Side-chain substitutions in a minibinder against the ribonuclease P protein

A phenylalanine lies on the face of a β-sheet in the ribonuclease P protein component from Verrucomicrobiota, at a site where a nonpolar patch is bordered by arginines. The binder aimed at this site is a 69-residue miniprotein with one strand and two helices. All structures and binding outcomes described here come from computation, not from measurement.

Target sequence, possibly one domain of the protein: MRFGKINRLRLAKDFELVKADSTKADCSAFVFYLRPAPERGFSRLAVVTGRRIGCAVERNRARRIIREIFRKTAPEFETACDIIVFMRRGWEKFDFRALEAKFAKAARRALSQKRDAKI

Starting binder: QEEPPIEIDFEGDPDARLWALEALKAIAEDMLEEARRRGDRDPEWVEFAREVARDAARQLREELARRLQ

Co-folded model of the target and the binder:
């Protein structure tokens, strides 16, 4: 038995479940994906930037802003969730509060949709 | 000094890396399929999706190899 190792077949199944369970929102500044993870006591984030969204300083700033927004917003989620953000060119047109509002709105809508579907 | 084409930050759980890489690969592949269906109206976004899919797949293989030792 391989302690601490993840079976490759299990990972392929997890991959299909993540895709099927995720809710997508295009927030113009970024594309937002959320999957509820009520079995965990904490939320998780991945934020992705490509070269074309800006220079290295701007890319680093974009990722840091989204991480900060996540830290502020995640404690207010009704359940733990996994979130993936893909930054888009033009994100810098929006200030921190606008990005925070987009993130929070996307999360609220996604969680509301998943709760309603279970009912 | 060459910069990586894709940069990914993780927050909340360092053990989420494997999940995140699988999700990134799947989502990027879906972005590419959607672009094909609707036509390529945003070539920079399509290229970004290709880079994410390729880089996530590479990192996933490396992470699985590390965990199987």
């Amino acid at each position: 038995m391989r302690f601490g190792k993840i079976n490759r077949l299990r990972l392929a199944k997890d991959f299909e479940l993540v895709k099927a369970d995720s809710t997508k929102a295009d927030c113009s500044a970024f594309v937002f994906y959320l999957r509820p993870a009520p079995e965990r006591g904490f939320s998780r984030l991945a934020v992705v930037t490509g070269r074309r969204i800006g220079c290295a300083v701007e890319r680093n700033r974009a990722r840091r802003i989204i991480r900060e927004i996540f830290r502020k917003t995640a404690p207010e989620f009704e359940t733990a969730c996994d979130i993936i953000v893909f930054m888009r060119r033009g994100w810098e047109k929006f200030d921190f509060r606008a990005l925070e509002a987009k993130f929070a709105k996307a999360a609220r809508r996604a969680l509301s949709q998943k709760r309603d579907a279970k009912i | 000094q060459e910069e990586p084409p894709i940069e990914i930050d993780f927050e909340g759980d360092p053990d989420a890396r494997l999940w995140a890489l699988e999700a990134l690969k799947a989502i990027a592949e879906d972005m590419l399929e959607e672009a094909r269906r609707r036509g390529d109206r945003d070539p920079e976004w399509v290229e970004f999706a290709r880079e994410v899919a390729r880089d996530a797949a590479r990192q996933l293989r490396e992470e699985l190899a590390r965990r199987l030792q």

In the starting model, the binder's strand pairs with the target strand from Leu45 to Thr49, and its acidic side chains face target Arg59, Arg63, Arg67 and Arg71 on an adjacent helix. The binder's helices cover the sheet around the phenylalanine, target Phe86. Every substitution is made in the binder, and each mutant is compared with its parent, the best design up to that point.

1. Glu11→Val/Ala49→Leu increases predicted affinity. At the end of the binder's strand, Val11 gives up the glutamate's salt bridges with target Arg67 and Arg71, but keeps its backbone hydrogen bond to target Leu45 and its packing against Leu45, Arg67 and Phe70. A compact, β-branched residue plausibly suits this partly nonpolar spot. Position 49, in the second helix, has no consistent target contact before or after. The two effects cannot be separated, and both substitutions pass into the new parent.

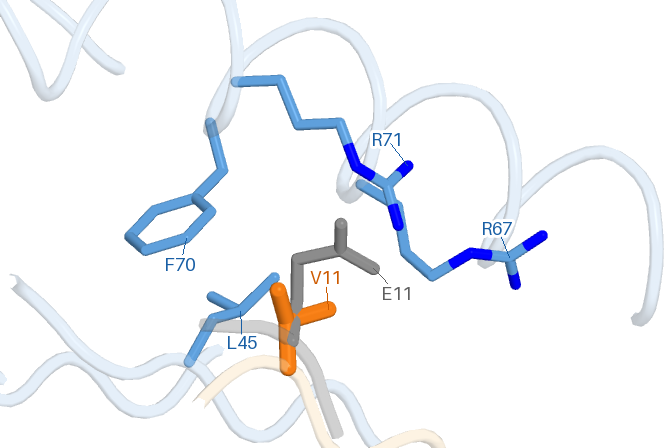
Glu11→Val beside target Leu45, Arg67, Phe70 and Arg71, with the old side chain gray, the new one orange and target residues blue. These views use one predicted model apiece and draw its polar contacts as dashes; the text goes by what most predictions agree on, which may be fewer bonds.

2. Glu7→Gln gives a poorer predicted binder. The parent's Glu7, on the strand, forms salt bridges with target Arg59 and Arg63. Glutamine keeps the backbone pairing with target Thr49 and still hydrogen-bonds to both arginines, but loses a further hydrogen bond to Thr49. Since the two side chains are nearly the same shape, the missing charge is the likely cause.

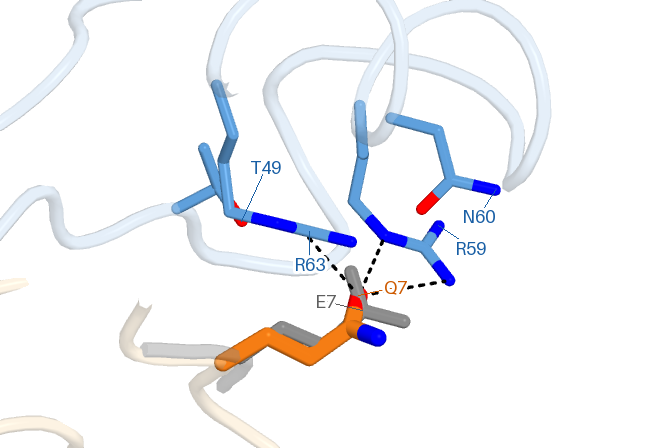
Glu7→Gln with target Thr49, Arg59, Asn60 and Arg63.

3. With Glu51→Gln, the design ranks worse. Glu51 reaches from the second helix to form a salt bridge with target Arg52, whereas the neutral amide finds no lasting partner. The salt bridge from binder Glu3 to target Arg59 also disappears, as does the packing of binder Met31 on target Phe86. Charge again seems useful along the site's basic rim.

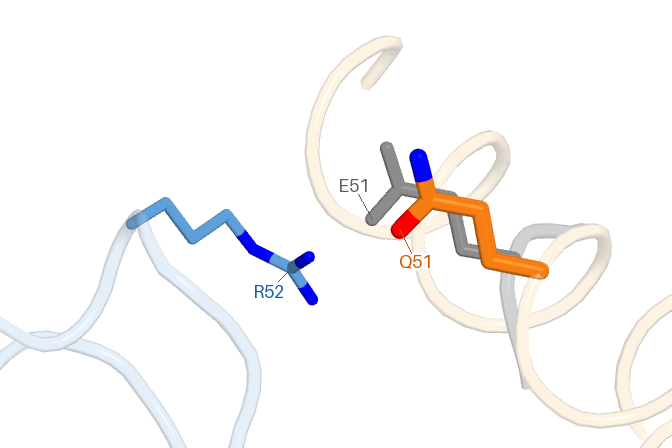
Glu51→Gln beside target Arg52.

4. Val11→Met/Glu22→Leu is predicted to bind worse. The longer Met11 reaches target Arg71 but no longer packs against Leu45, although the backbone hydrogen bond survives. In the first helix, residue 22 exchanges contact with target Phe15 for contact with Leu11. A looser fit at the end of the strand could explain the result, but either substitution may be responsible.

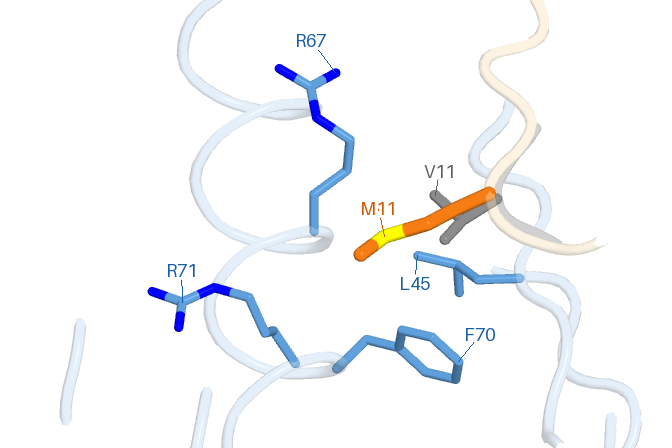
Val11→Met among target Leu45, Arg67, Phe70 and Arg71.

5. Ile6→Thr sharply decreases predicted affinity. Ile6, early in the binder's strand, packs against target Val48, while the smaller, polar threonine only grazes Val48 and Thr49. Nearby, binder Pro5 loses its backbone hydrogen bond to target Arg51, and binder Glu3 and Asp9 lose salt bridges to target Arg59 and Arg63, respectively. The isoleucine probably holds this end of the strand in place.

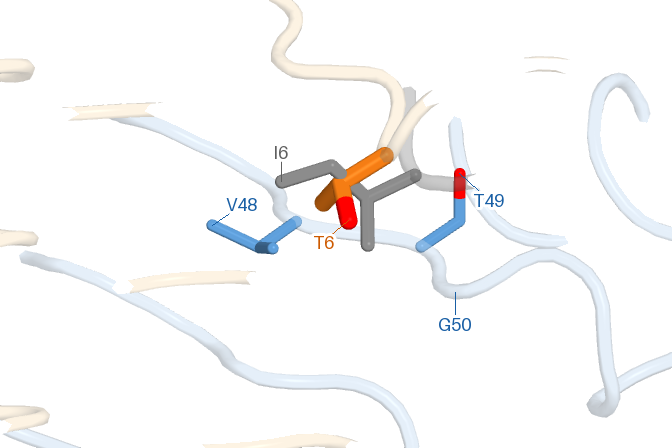
Ile6→Thr near target Val48, Thr49 and Gly50.

6. The Gly12→Gln mutant is much less likely to bind, by the model. Neither residue makes more than glancing contact with the target around Ser43, and binder Ile8 loses its packing on target Val48. The local contacts do little to explain so large an effect. One possibility is that the loop leaving the strand needs a backbone conformation that only glycine adopts easily.

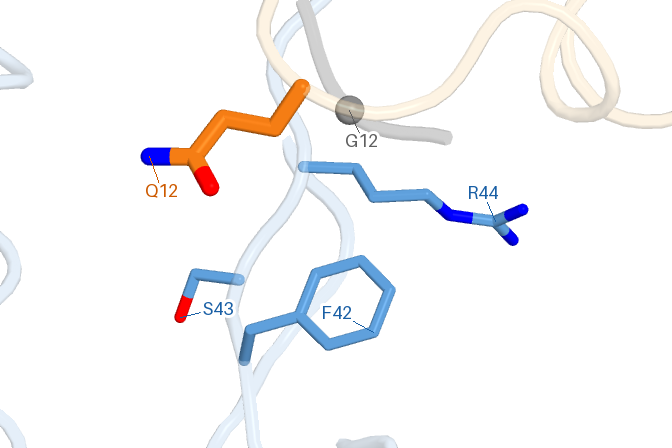
Gly12→Gln near target Phe42, Ser43 and Arg44.

7. Ala53→Lys/Leu64→Ile ranks better. Both positions lie in the second helix, and residue 53 stays clear of the target in either form. Leu64 merely brushes target Leu11, whereas Ile64 packs against target Phe3 and Arg8. Binder Ala23 also gains contact with target Phe15, and binder Glu44 forms a salt bridge with target Arg52. The helices may sit more favorably, though neither substitution can be credited alone. This mutant becomes the parent.

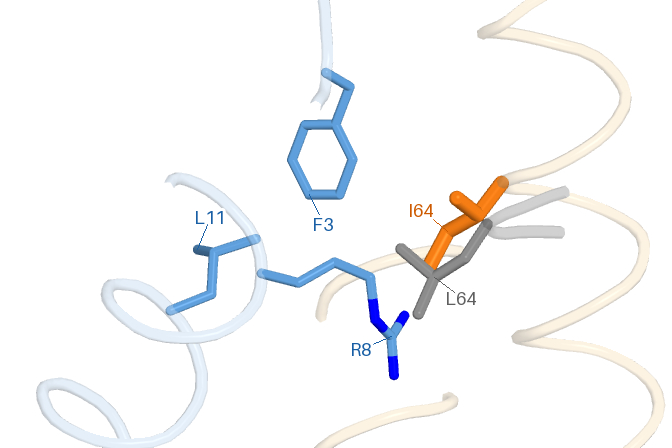
Leu64→Ile with target Phe3, Arg8 and Leu11.

8. Trp19→Asn makes a far poorer predicted binder. The indole projects from the first helix and lies against target Arg44, Asp82 and Ile84. Asparagine is too small to cover that surface and only skims target Asp14 and Arg44. The salt bridge between binder Asp13 and target Arg44 is lost too, suggesting that the large ring both buries surface and helps position the arginine.

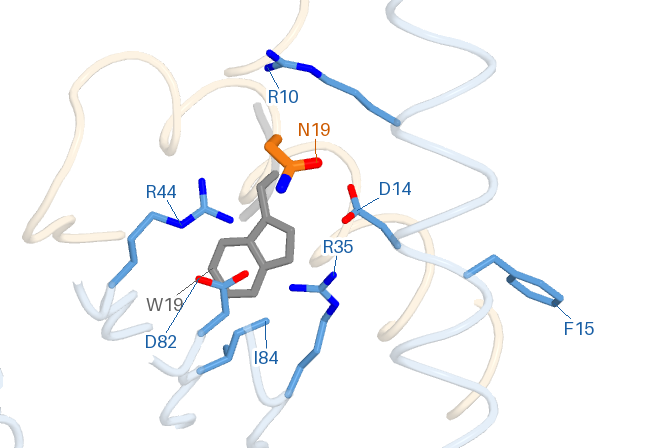
Trp19→Asn with target residues including Asp14, Arg44, Asp82 and Ile84.

9. Predicted affinity decreases steeply with Glu7→Leu/Phe10→Tyr. Leu7 still rests on target Arg63, but the salt bridges with Arg59 and Arg63 and all hydrogen bonding to Thr49 are gone. Further along the strand, Phe10 packs on target Ala46, while Tyr10 makes only marginal contact with Leu45. The loss of charge agrees with mutant 2, although the tyrosine's added hydroxyl may contribute.

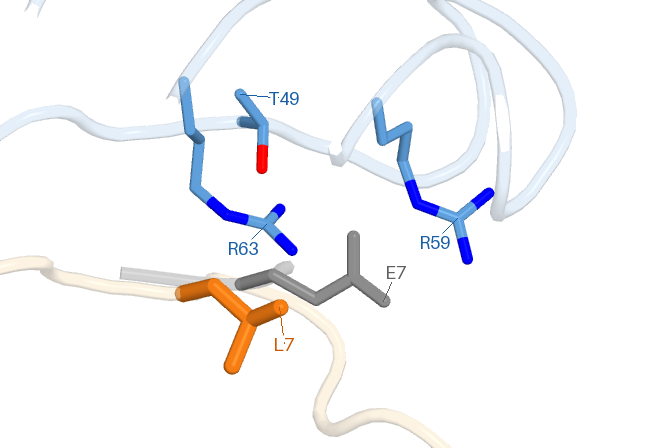
Glu7→Leu with target Thr49, Arg59 and Arg63.

10. Asp13→Glu ranks worse. From the loop after the strand, Asp13 packs on target Phe42 and forms a salt bridge with Arg44. Glutamate loses the bridge and scarcely meets Phe42. The charge is unchanged, so the extra methylene presumably carries the carboxylate out of position.

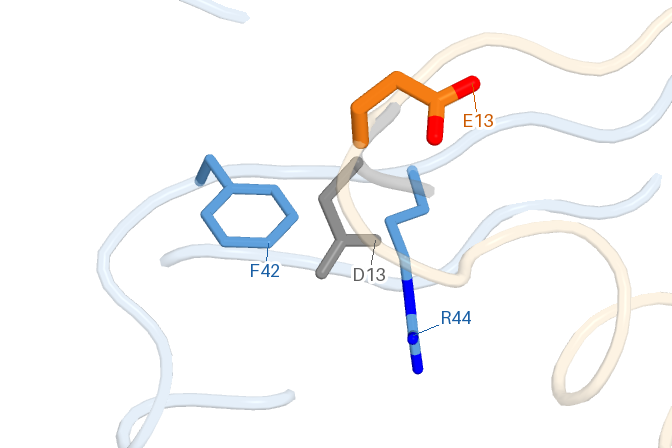
Asp13→Glu beside target Phe42 and Arg44.

11. The Asp9→Phe mutant is predicted to bind far worse. In the middle of the strand, Phe9 retains the backbone pairing with target Val47 and packs against Arg63 and Arg67, but it cannot replace the aspartate's salt bridges to them. An aromatic ring can lie along an arginine, yet here that appears a poor substitute for a negative charge.

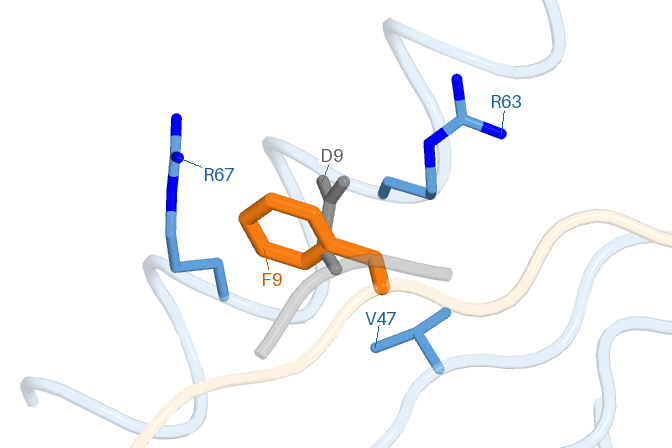
Asp9→Phe with target Val47, Arg63 and Arg67.

12. Val11→Tyr greatly decreases predicted affinity. Tyrosine keeps the contacts with target Leu45 and Arg67 but loses the packing on Phe70, and binder Asp9 no longer packs against target Arg67. Together with the methionine result, this suggests that a short side chain fits best between target Leu45 and Phe70.

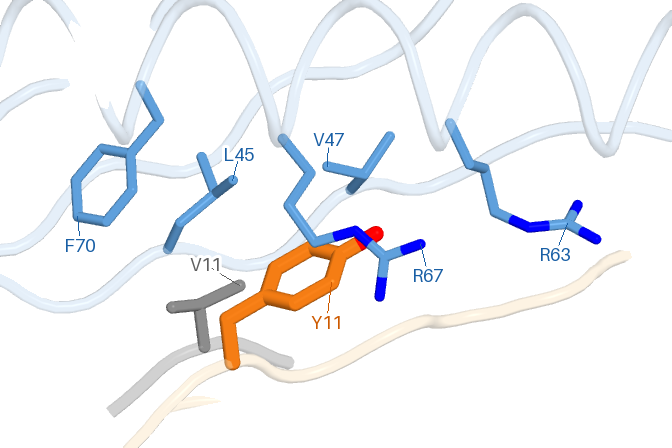
Val11→Tyr among target Leu45, Val47, Arg63, Arg67 and Phe70.

13. Glu7→Pro/Asp30→Pro ranks far worse. Proline has neither a charge nor a backbone NH, and at position 7 both the pairing with target Thr49 and the salt bridges to Arg59 and Arg63 vanish. Binder Glu3, Pro5 and Ile6 lose contacts as well. Asp30 has only a faint contact with target Lys19 to give up, but proline there may distort the first helix, so the damage could come from both positions.

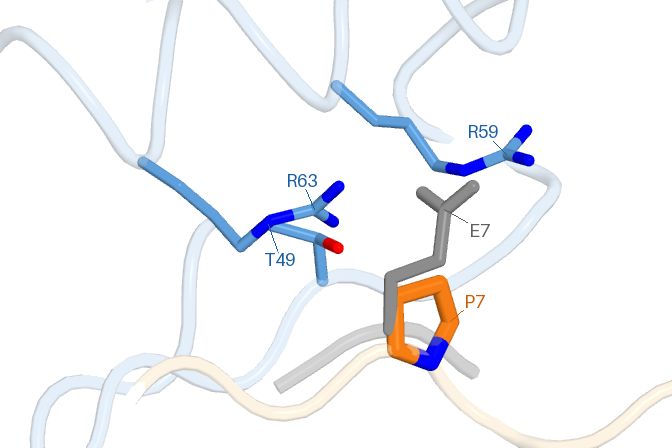
Glu7→Pro with target Thr49, Arg59 and Arg63.

14. With Ile27→His, the design is more likely to bind, by the model. Ile27, in the first helix, packs on target Tyr33 and Phe86. Histidine keeps these partners and adds Val18 and Ile84, perhaps because its flat ring fits well among the aromatic and branched side chains. Binder Trp19, Ala23 and Met31 gain contacts with target Leu45, Ile84 and Val31, respectively, while binder Phe10, Ala23 and Ile64 lose those with target Ala46, Phe15 and Arg8. The histidine is carried forward.

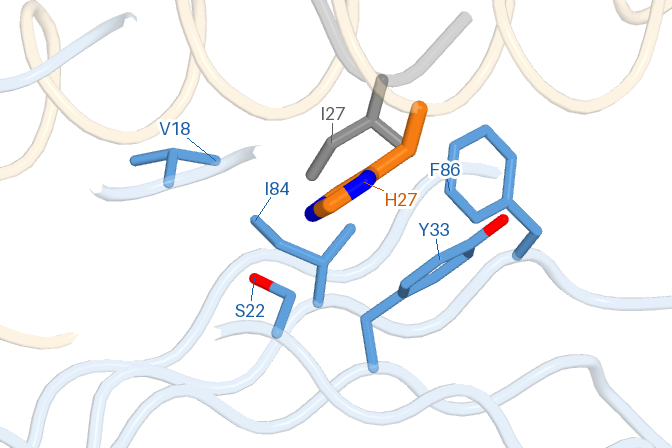
Ile27→His among target Val18, Ser22, Tyr33, Ile84 and Phe86.

15. Leu24→Phe is a much poorer predicted binder. Leu24 points from the first helix onto target Val48, Ile84 and Phe86. Phenylalanine touches all of these and Ala46 besides, but binder Ile6 loses its packing on target Val48, and binder Asp9 its salt bridge with target Arg63. The larger ring probably crowds a space that is already filled and displaces the strand.

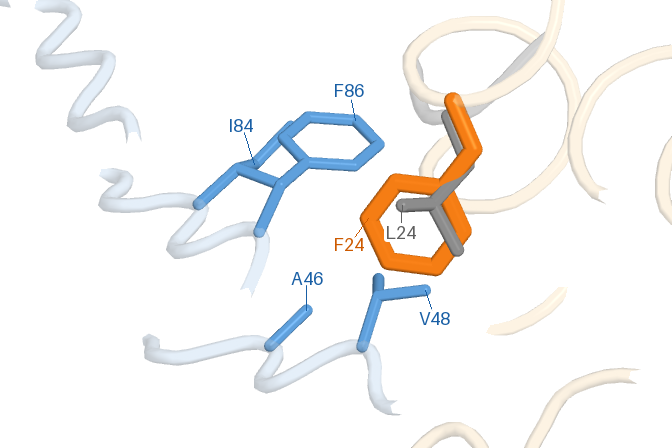
Leu24→Phe against target Ala46, Val48, Ile84 and Phe86.

16. Asp9→Glu leaves predicted affinity about the same, and the parent is retained. Glutamate preserves the backbone pairing with target Val47, the packing on Arg63 and Arg67, and the salt bridge to Arg67, though not the one to Arg63. Read alongside mutant 11, this implies that position 9 needs a negative charge but, unlike position 13, tolerates either length.

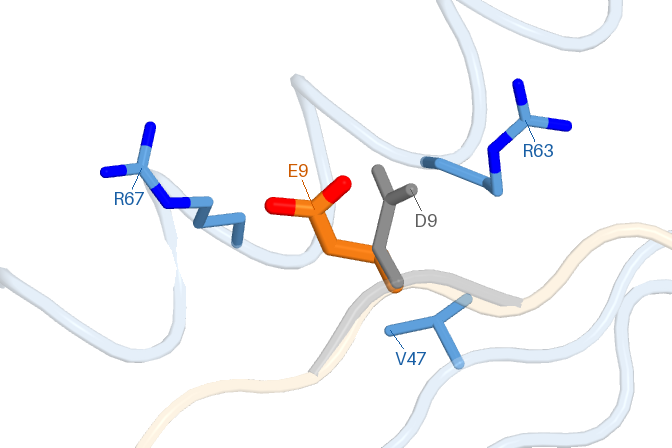
Asp9→Glu with target Val47, Arg63 and Arg67.

17. Pro5→Lys/Leu68→Ala ranks about level with the parent, which is kept. Loop residue 5 hydrogen-bonds to target Arg51 through its backbone, and lysine does so just as proline does. Residue 68, at the end of the second helix, only brushes the target's N-terminal segment in either form. Neither side chain seems to contribute much.

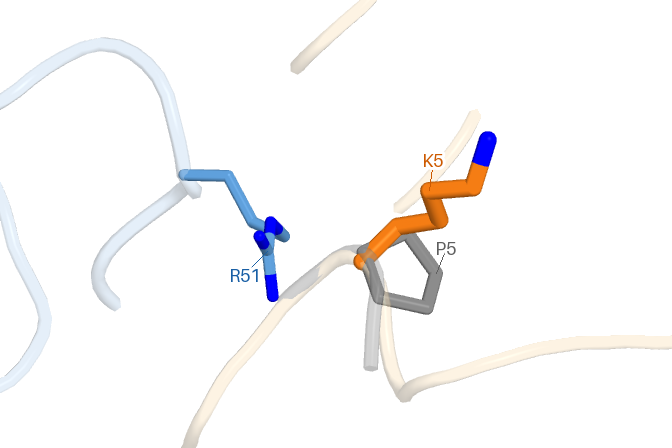
Pro5→Lys beside target Arg51.

18. The Phe48→Gln mutant is predicted to bind worse. From the second helix, Phe48 covers target Val48, Thr49, Gly50 and Phe86. Glutamine keeps only the packing on Gly50, while adding a hydrogen bond to the backbone of target Met87, and binder Asp42 gains a salt bridge with target Arg88. These polar gains apparently do not repay the lost aromatic packing.

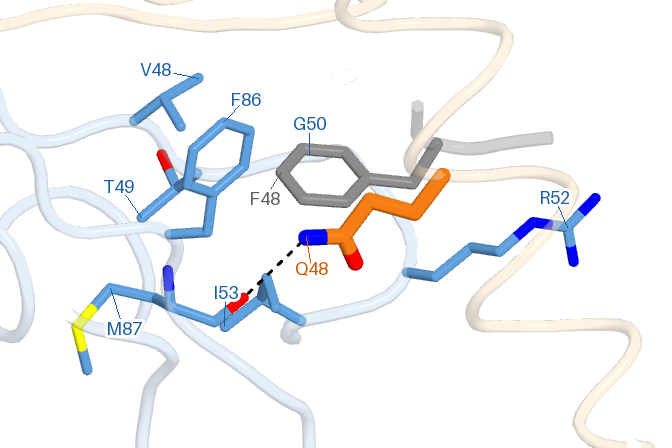
Phe48→Gln with target residues including Val48, Thr49, Gly50, Phe86 and Met87.

The best design is mutant 14, which carries Glu11→Val/Ile27→His/Ala49→Leu/Ala53→Lys/Leu64→Ile. It ranks far better than the starting binder, and its interface is predicted with confidence. In this model, binder Leu49 also packs against target Phe86.

Final binder: QEEPPIEIDFVGDPDARLWALEALKAHAEDMLEEARRRGDRDPEWVEFLREVKRDAARQLREEIARRLQ

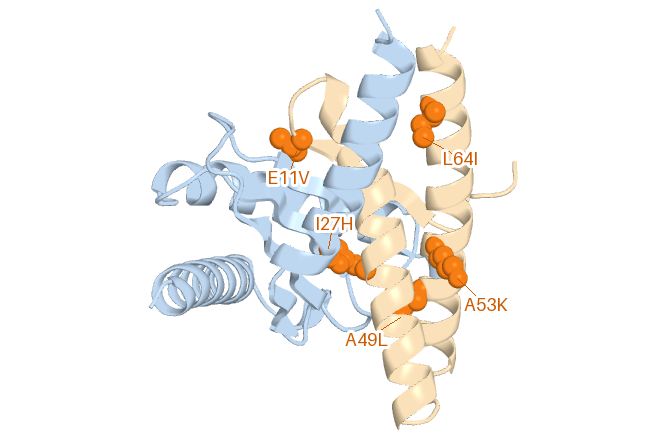
The final complex, with the target pale blue, the binder pale orange and the side chains that differ from the start as orange spheres.

The predictions favor a binder that pairs its strand with target Leu45, Val47 and Thr49 and presents acids to the surrounding arginines. On the binder, this means glutamate at 7 for target Arg59 and Arg63, either acid at 9 for Arg67, the shorter aspartate at 13 for Arg44, and glutamate at 51 near Arg52. Valine is the preferred residue among those tried at 11, and glycine is best left at 12.

Over the target's sheet, the predictions favor closely fitted packing: binder Ile6 on target Val48, Trp19 across Arg44 and Ile84, and Leu24, His27 and Phe48 around Phe86. The changes to avoid are neutralizing those acids, putting proline in the paired strand, enlarging residues 11 or 24, and replacing the nonpolar side chains at 6, 19 or 48 with smaller polar ones.